Biochemist: The target is a bacterial toxin of the BrnT family, and the binder is a nanobody.

Target sequence: MKEIIFEWDENKNQLNKVKHRIDFEEAKTVFYDDDAILFDDPDHSLEEERFLILGITEHDKLCIVSHCYRGEDNIIRIISARKATKNETKTYIRFAGGGRL

Starting nanobody: QVQLVESGGRLVQTGGSLRLSCAASGDTSRLRKMGWFRQAPGKEREFVAAIELILGFTYYADSVAGRFTISRDNAKNTVALQMNSLKPEDTAIYYCAARSGSYRGPSTIYWGQGTQVTVSS

A model of the two together, with the target as the first chain:
């Protein structure tokens, strides 16, 4: 089957690193958190549906990553990443519980 | 390849306390969660507690919340389950379990051999 490919605008990556201290190489690791939570982002406009994923990176951060899908949904374009708020942290803990590893 | 070894199971009286330990060895660098399950005779294996290894979030089954505490040794791949206010219904084989993340490899669940806890009336 098709492998997952990550892409992004490198200028946005550098701005995100300065503003949020998270680069997109780290942000992509959230997609490998088995407890990550995917949300629709209904504020998108005409061209691409956007999504948010909430999960733990490989570098000790709980993050929200804005992204969209391209190709036959095998390409994930990362748009922005930031640290989770306190309320988002509570959501993560609630949903990651529930009797599984 | 991860190996998990439990220890500490024994016979205790109702109201007593017991501490279980689980040591992980092998390729432990990708482990993301560790925890405890238990299985009483004639029942299905059930979740007891887990700890997320990156940020330290802890999770408990309702039946043990407030009585059991899961913790992790900072310098070792060891988790512990402190069990207080034990009841006969806590009698079970307790299994350590660990899950690796899916980044740069498959997510895999590893199980220990189990340690018997018996709580007498």
């Amino acid at each position: 089957m098709k492998e997952i490919i990550f892409e992004w605008d490198e200028n946005k990556n550098q701005l995100n690193k300065v503003k949020h201290r998270i680069d997109f190489e780290e942000a992509k690791t959230v997609f490998y958190d088995d407890d990550a939570i995917l949300f629709d982002d209904p504020d998108h406009s005409l061209e691409e549906e956007r999504f948010l994923i909430l999960g733990i990176t490989e570098h000790d951060k709980l993050c929200i990553v804005s992204h969209c899908y391209r190709g036959e949904d095998n390409i994930i374009r990362i748009i922005s990443a930031r640290k989770a708020t306190k309320n988002e942290t509570k959501t993560y803990i609630r949903f990651a519980g529930g009797g599984r590893l | 390849q991860v190996q998990l070894v439990e220890s500490g199971g024994r016979l205790v009286q109702t109201g007593g306390s017991l501490r279980l330990s689980c040591a992980a060895s092998g390729d432990t660098s990708r482990l993301r969660k560790m925890g405890w399950f238990r299985q009483a005779p004639g029942k299905e294996r059930e979740f007891v507690a887990a700890i997320e290894l990156i940020l330290g979030f802890t999770y408990y089954a309702d039946s043990v919340a407030g009585r059991f505490t899961i913790s992790r040794d900072n310098a070792k791949n060891t988790v512990a389950l402190q069990m207080n206010s034990l009841k006969p219904e806590d009698t079970a084989i307790y299994y350590c379990a660990a899950r690796s993340g899916s980044y740069r490899g498959p997510s895999t669940i590893y199980w220990g051999q189990g340690t018997q806890v018996t709580v007498s009336s």

Numbering runs sequentially along each chain, without an antibody scheme. Where is the site?

Structural biologist: It spans the target's acidic loop D33 to D35, the stretch from I56 to L62, helical residues including Y32, Y92, I93 and A96, and the tail ending at L101. Every structure and binding outcome here is computed, and none is measured.

Biochemist: Swaps are always in the binder. How does I54L+R99I affect recognition?

Structural biologist: Predicted recognition suffers badly, and no reliable pose emerges. In CDR2, I54 lay against target I56 and D60. In CDR3, R99 formed salt bridges with target D34 and D35, which isoleucine cannot do. We keep the starting design.

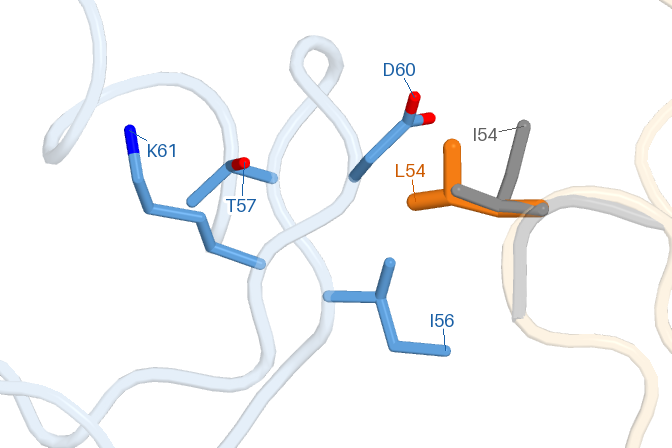
I54L overlaid on the earlier pose near target I56 and D60, with the old side chain gray, the new one orange and target residues blue. Here and below, any dashes link polar atoms that lie close in one sampled model; a bond that most other predictions lack is treated as absent in the text.

Biochemist: What is your verdict on E52H+I54V+S102N?

Structural biologist: A predicted help, so this becomes the working design. V54 keeps isoleucine's contacts. H52 only grazes target I56, which E52 lay against, and N102 loses serine's hydrogen bond to the backbone of target Y32. Removing an acid near target D35 may help, but no swap is isolated.

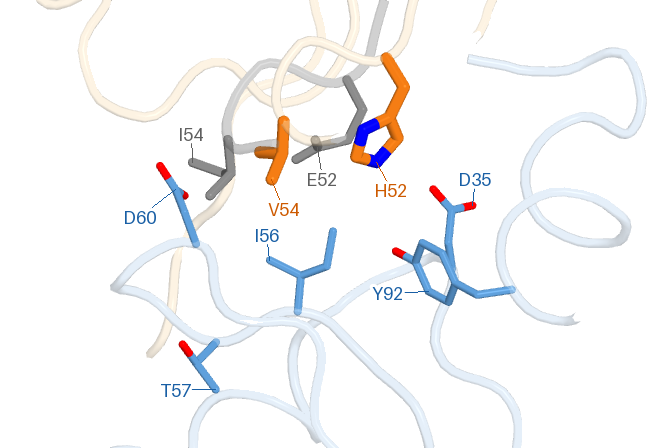
I54V and E52H with target D35, I56, D60 and Y92.

Biochemist: Is H52K+Y103V+G105D favourable or unfavourable?

Structural biologist: Strongly unfavourable in the prediction, with no dependable pose. Valine may be too short to replace Y103 against target T29, T57 and E58. The other swaps add charges where the binder made only glancing contact.

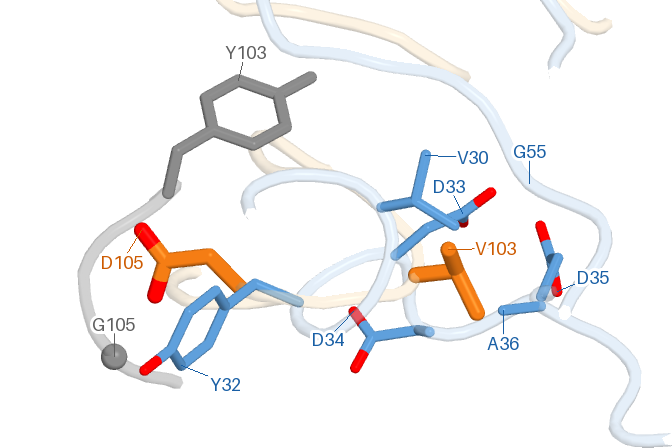
Y103V and G105D overlaid on the earlier pose near target Y32, D33 and D34.

Biochemist: Would K33Y+F57Y make a poorer binder?

Structural biologist: Yes, much poorer by prediction, and its placement is uncertain. K33, in CDR1, paired with target D35, hydrogen-bonded to the A96 backbone and touched L101. Tyrosine lacks that charge, while Y57 adds a hydroxyl where phenylalanine met the target's nonpolar I93 and A96.

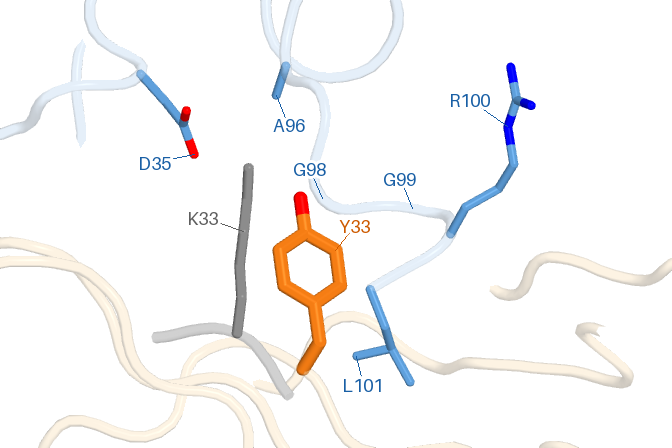
K33Y with target D35, A96 and L101.

Biochemist: What is the net effect of V54Y+G105D?

Structural biologist: A large predicted loss, without a trustworthy pose. Tyrosine may crowd valine's spot against target I56 and D60, and D105 brings an acid toward the acidic loop.

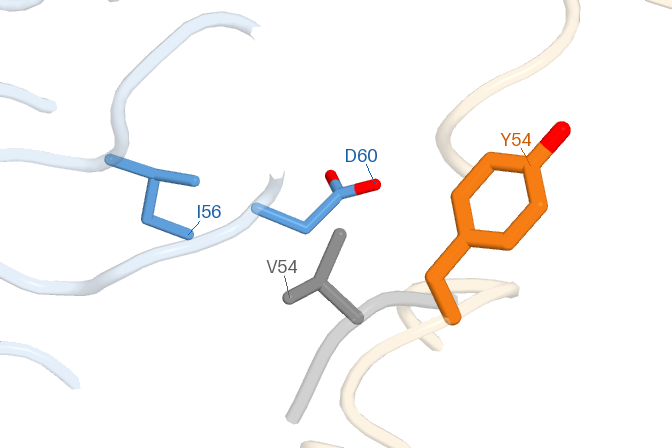
V54Y with target I56 and D60.

Biochemist: How does recognition change with G105T+S107T?

Structural biologist: It suffers in the model, so neither swap stays. In CDR3, T107 retains serine's hydrogen bond to target D34, while T105 loses glycine's faint touch on target Y32. Binder R99 trades its bridge with D34 for one with D35, suggesting that the added bulk disturbs the loop.

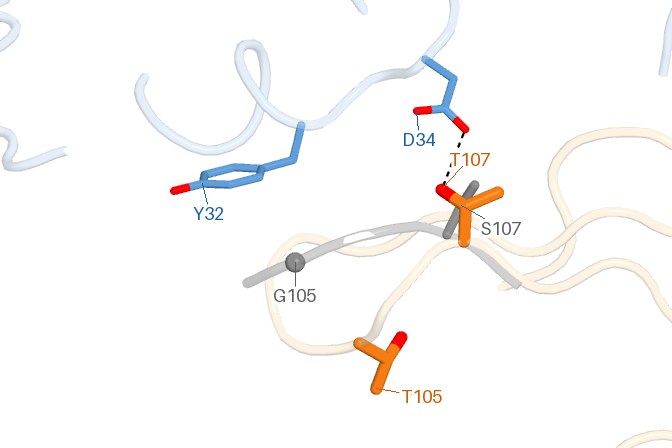
S107T and G105T with target Y32 and D34.

Biochemist: Is F57W+R104Y a help or a hindrance?

Structural biologist: A major predicted hindrance, leaving the pose unresolved. Replacing R104 removes a like charge near target K28, but tryptophan may be too large for F57's place on target I93 and A96.

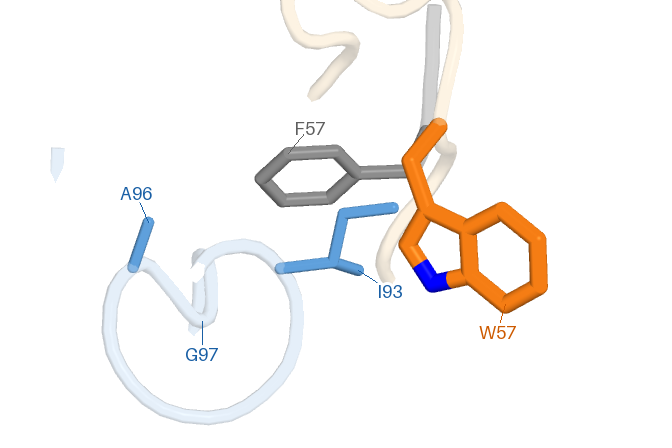
F57W with target I93, A96 and G97.

Biochemist: Which way does G56D+G101P go?

Structural biologist: It is predicted to be favourable, and both swaps join the working design. Neither position holds a steady contact before or after, so contacts don't explain it. Proline might stiffen CDR3 usefully.

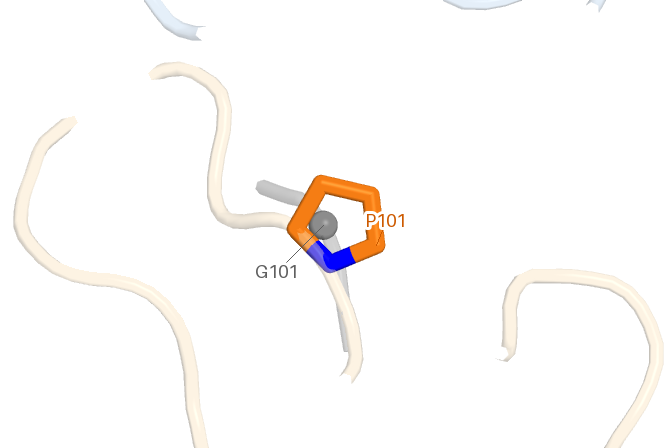
G101P, with no target residue close enough to draw.

Biochemist: Suppose V54T+F57I were present. Would binding weaken?

Structural biologist: Yes, greatly, the model says. T54 keeps valine's contacts and adds a hydrogen bond to target D60. But I57 reaches only target I93, losing A96, and binder F47 and Y59 lose contacts with the tail. An extra hydrogen bond need not improve an interface.

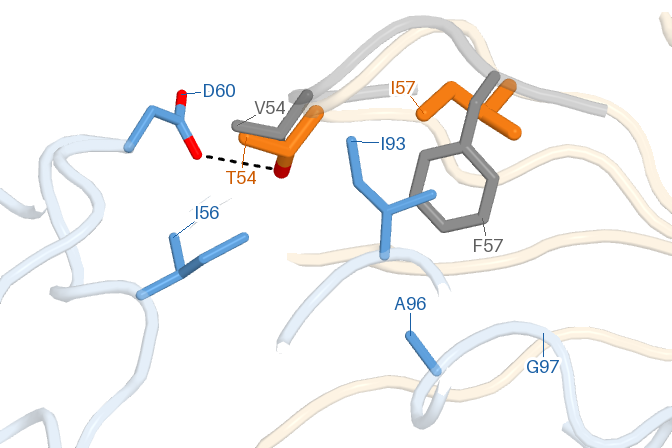
V54T and F57I with target I56, D60, I93 and A96.

Biochemist: What does R104Q+T108I do overall?

Structural biologist: It gives a predicted net gain, and both are carried forward. R104 only brushed target Y32, and neither Q104 nor position 108, old or new, touches the target steadily. The contacts leave this gain unexplained.

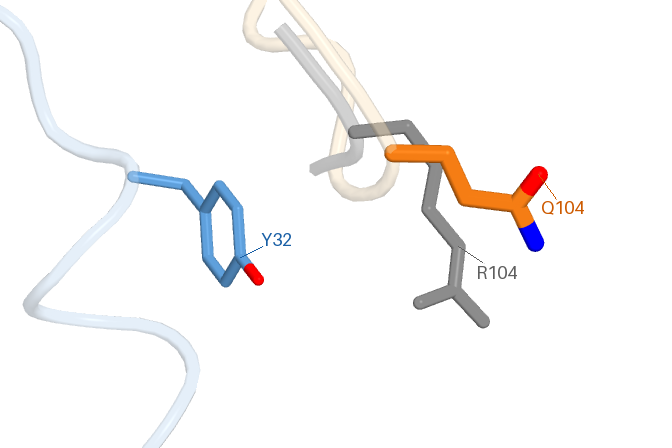
R104Q with target Y32.

Biochemist: How is recognition affected by R99Y+S107V?

Structural biologist: Predicted recognition falls sharply. Y99 still touches target L101 but loses arginine's hydrogen bond to its backbone and the salt bridge to D34. V107 touches target D34 without serine's hydrogen bond, so that acid loses both polar partners.

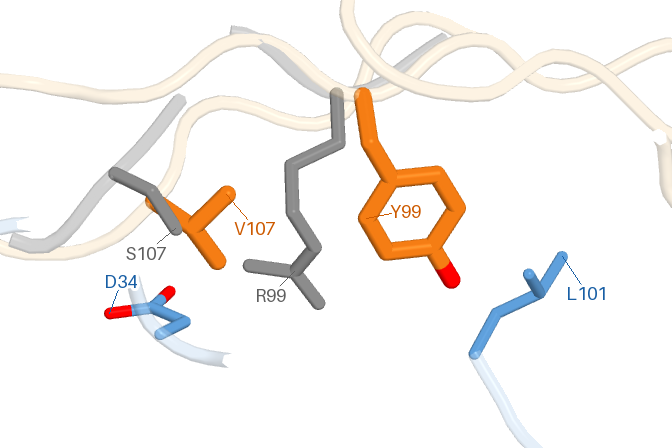
R99Y and S107V with target D34 and L101.

Biochemist: And your verdict on R32S+G35V+Y103D?

Structural biologist: A severe hindrance, as modelled. In CDR1, V35 leans further onto target L101, but S32 gives up arginine's salt bridge to target D33 and contact with I56. D103 only skims target Y32, where tyrosine covered T29, Y32 and E58. Binder K33 also loses its bridge.

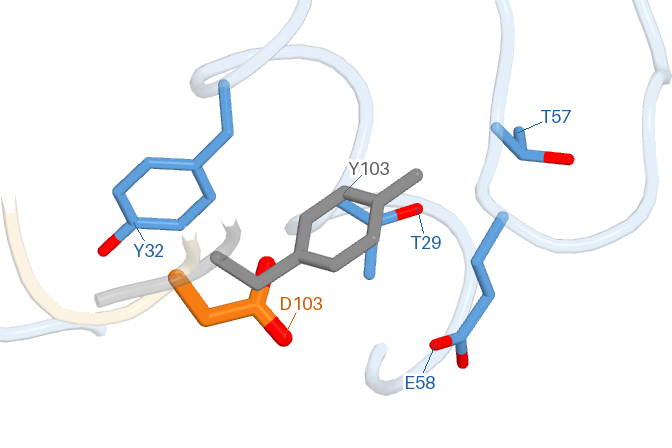
Y103D with target T29, Y32 and E58.

Biochemist: Is R99I+S107Y favourable or not?

Structural biologist: Very unfavourable, by prediction. I99 keeps only the contact with target L101, and Y107 rests on D34 without hydrogen-bonding. As with R99Y+S107V, mere contact seems no substitute for polar bonds to that carboxylate.

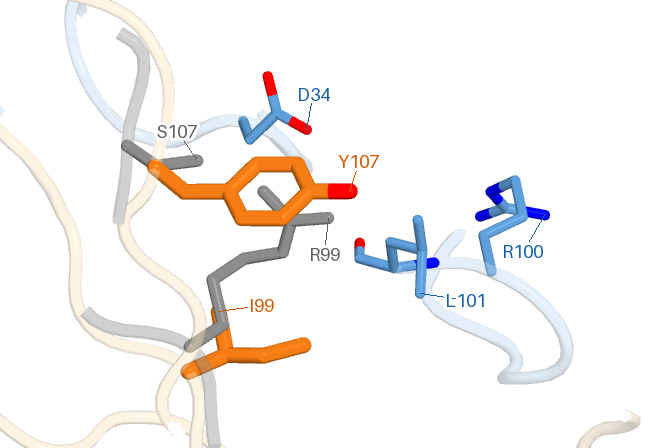
R99I and S107Y with target D34, R100 and L101.

Biochemist: Would H52I+N102L leave a poorer binder?

Structural biologist: Yes, a far poorer one is expected. L102 grazes target Y32 as asparagine did. I52 exchanges light contacts with target I56 and Y92 for one on A96, while binder F57 loses A96 and L55 loses I56. Isoleucine may displace its neighbours.

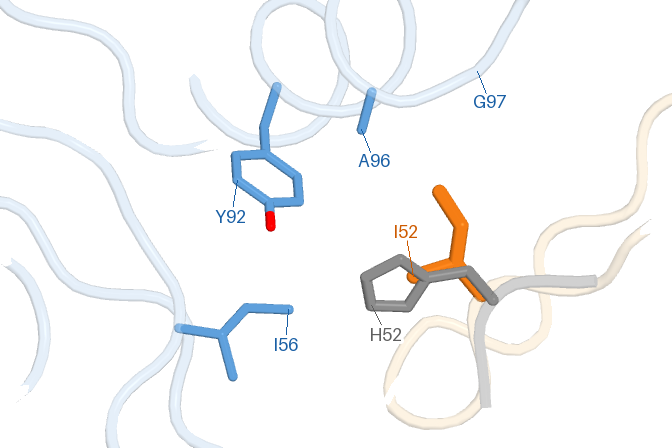
H52I with target I56, Y92 and A96.

Biochemist: What is the net result of K33Y+L55I?

Structural biologist: A heavy predicted loss. Y33 hydrogen-bonds to target D35 and touches L101, but lacks lysine's salt bridge and bond to the A96 backbone. In CDR2, I55 keeps target Y92 but shifts from I56 to I93. Binder R32 also leaves target D33.

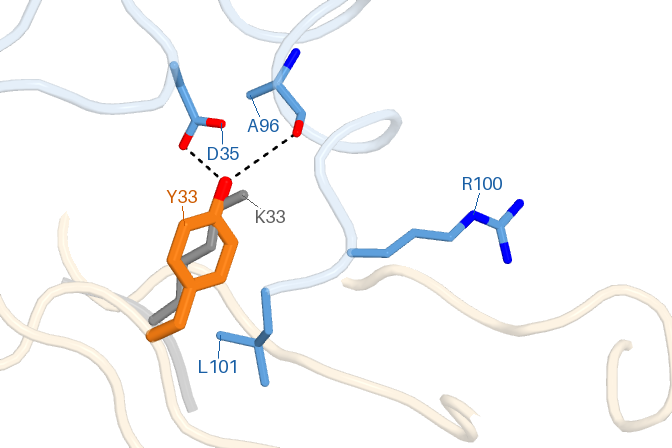
K33Y with target D35, A96 and L101.

Biochemist: What happens to recognition with R32G+H52A+S107E?

Structural biologist: It drops steeply in the prediction, with no convincing pose. Glycine cannot bridge to target D33, alanine shrinks the side chain near target I56 and Y92, and glutamate would probably repel target D34, serine's partner.

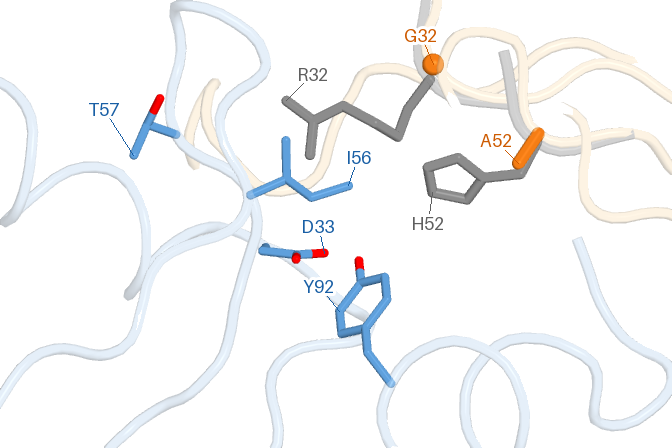
R32G and H52A overlaid on the earlier pose near target D33, I56 and Y92.

Biochemist: Does K33M+A98F help or hinder?

Structural biologist: It is predicted to hinder greatly. F98, in CDR3, barely reaches target L101, just like alanine. M33 keeps the L101 contact but loses both polar bonds, suggesting that lysine's charged tip matters beyond its length.

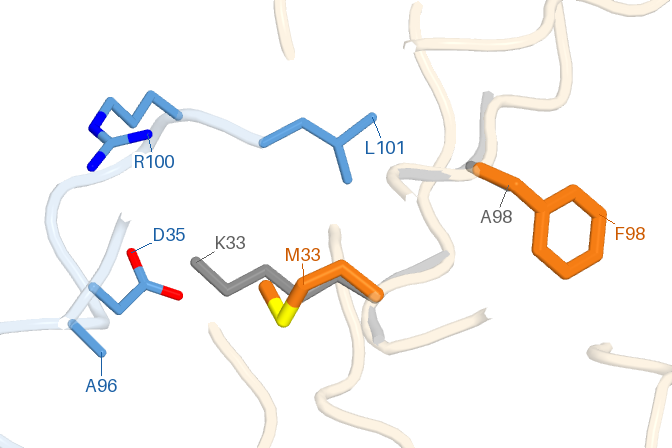
K33M and A98F with target D35, A96 and L101.

Biochemist: How would you class H52W+V54N+S107K?

Structural biologist: Highly unfavourable in the model. W52 adds packing on target Y92, A96 and G97, and N54 hydrogen-bonds to D60 but loses I56. K107 touches target D34 with neither serine's hydrogen bond nor a salt bridge. Binder R32 moves from target D33 to D60, so the new contacts may come at the expense of fit.

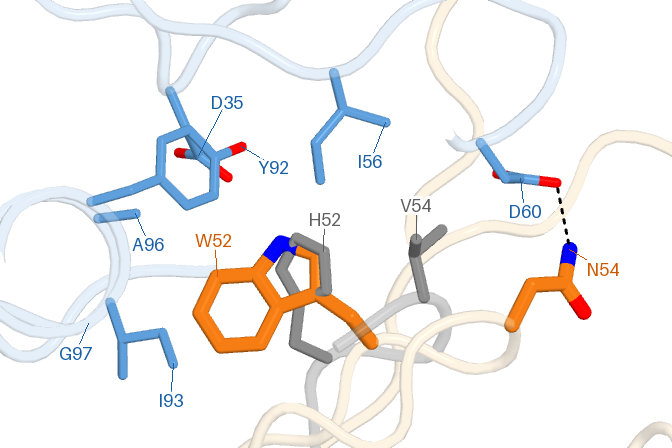
H52W and V54N with target I56, D60, Y92 and A96.

Biochemist: With K33W+P101I+Y103N, would binding be poorer?

Structural biologist: Yes, much poorer, as computed. W33 hydrogen-bonds to target D35 and touches L101, but the salt bridge and A96 bond go. I101 reaches target E58, where proline only brushed Y32, while N103 keeps Y32 and loses T29 and E58.

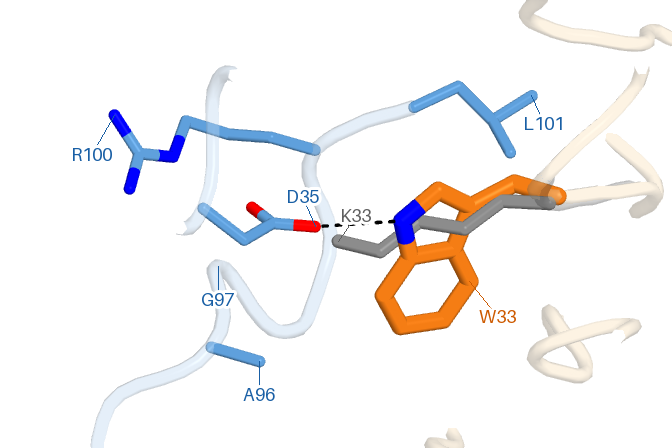
K33W with target D35, A96 and L101.

Biochemist: Which design comes out best?

Structural biologist: The one carrying E52H+I54V+S102N+G56D+G101P+R104Q+T108I. It has a confidently modelled interface and is predicted to bind far better than the start.

Final sequence: QVQLVESGGRLVQTGGSLRLSCAASGDTSRLRKMGWFRQAPGKEREFVAAIHLVLDFTYYADSVAGRFTISRDNAKNTVALQMNSLKPEDTAIYYCAARSPNYQGPSIIYWGQGTQVTVSS

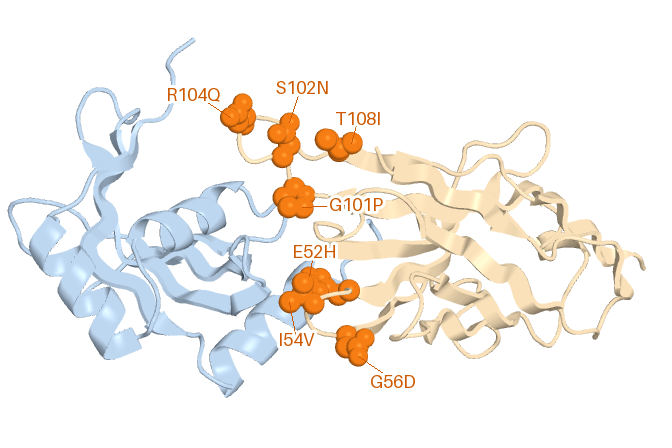
The final complex, with the target pale blue, the binder pale orange and the changed side chains as orange spheres.

Biochemist: What does this target want from a binder?

Structural biologist: The predictions favor polar partners for its acidic loop: binder R32 for D33, K33 for D35, and R99 with a small S107 for D34. K33 and R99 also hold target L101, while binder F37, F47 and Y59 line the tail. Nonpolar packing comes from V54 and L55 on target I56, F57 on I93 and A96, and Y103 on T29, Y32 and E58.

They disfavor neutralising those basic residues, adding acids near the acidic loop, enlarging 107, or replacing H52, F57 or Y103. Gains came with modest changes in CDR2 and at positions with little target contact. Because every mutant combines swaps, these preferences for single residues remain inferences.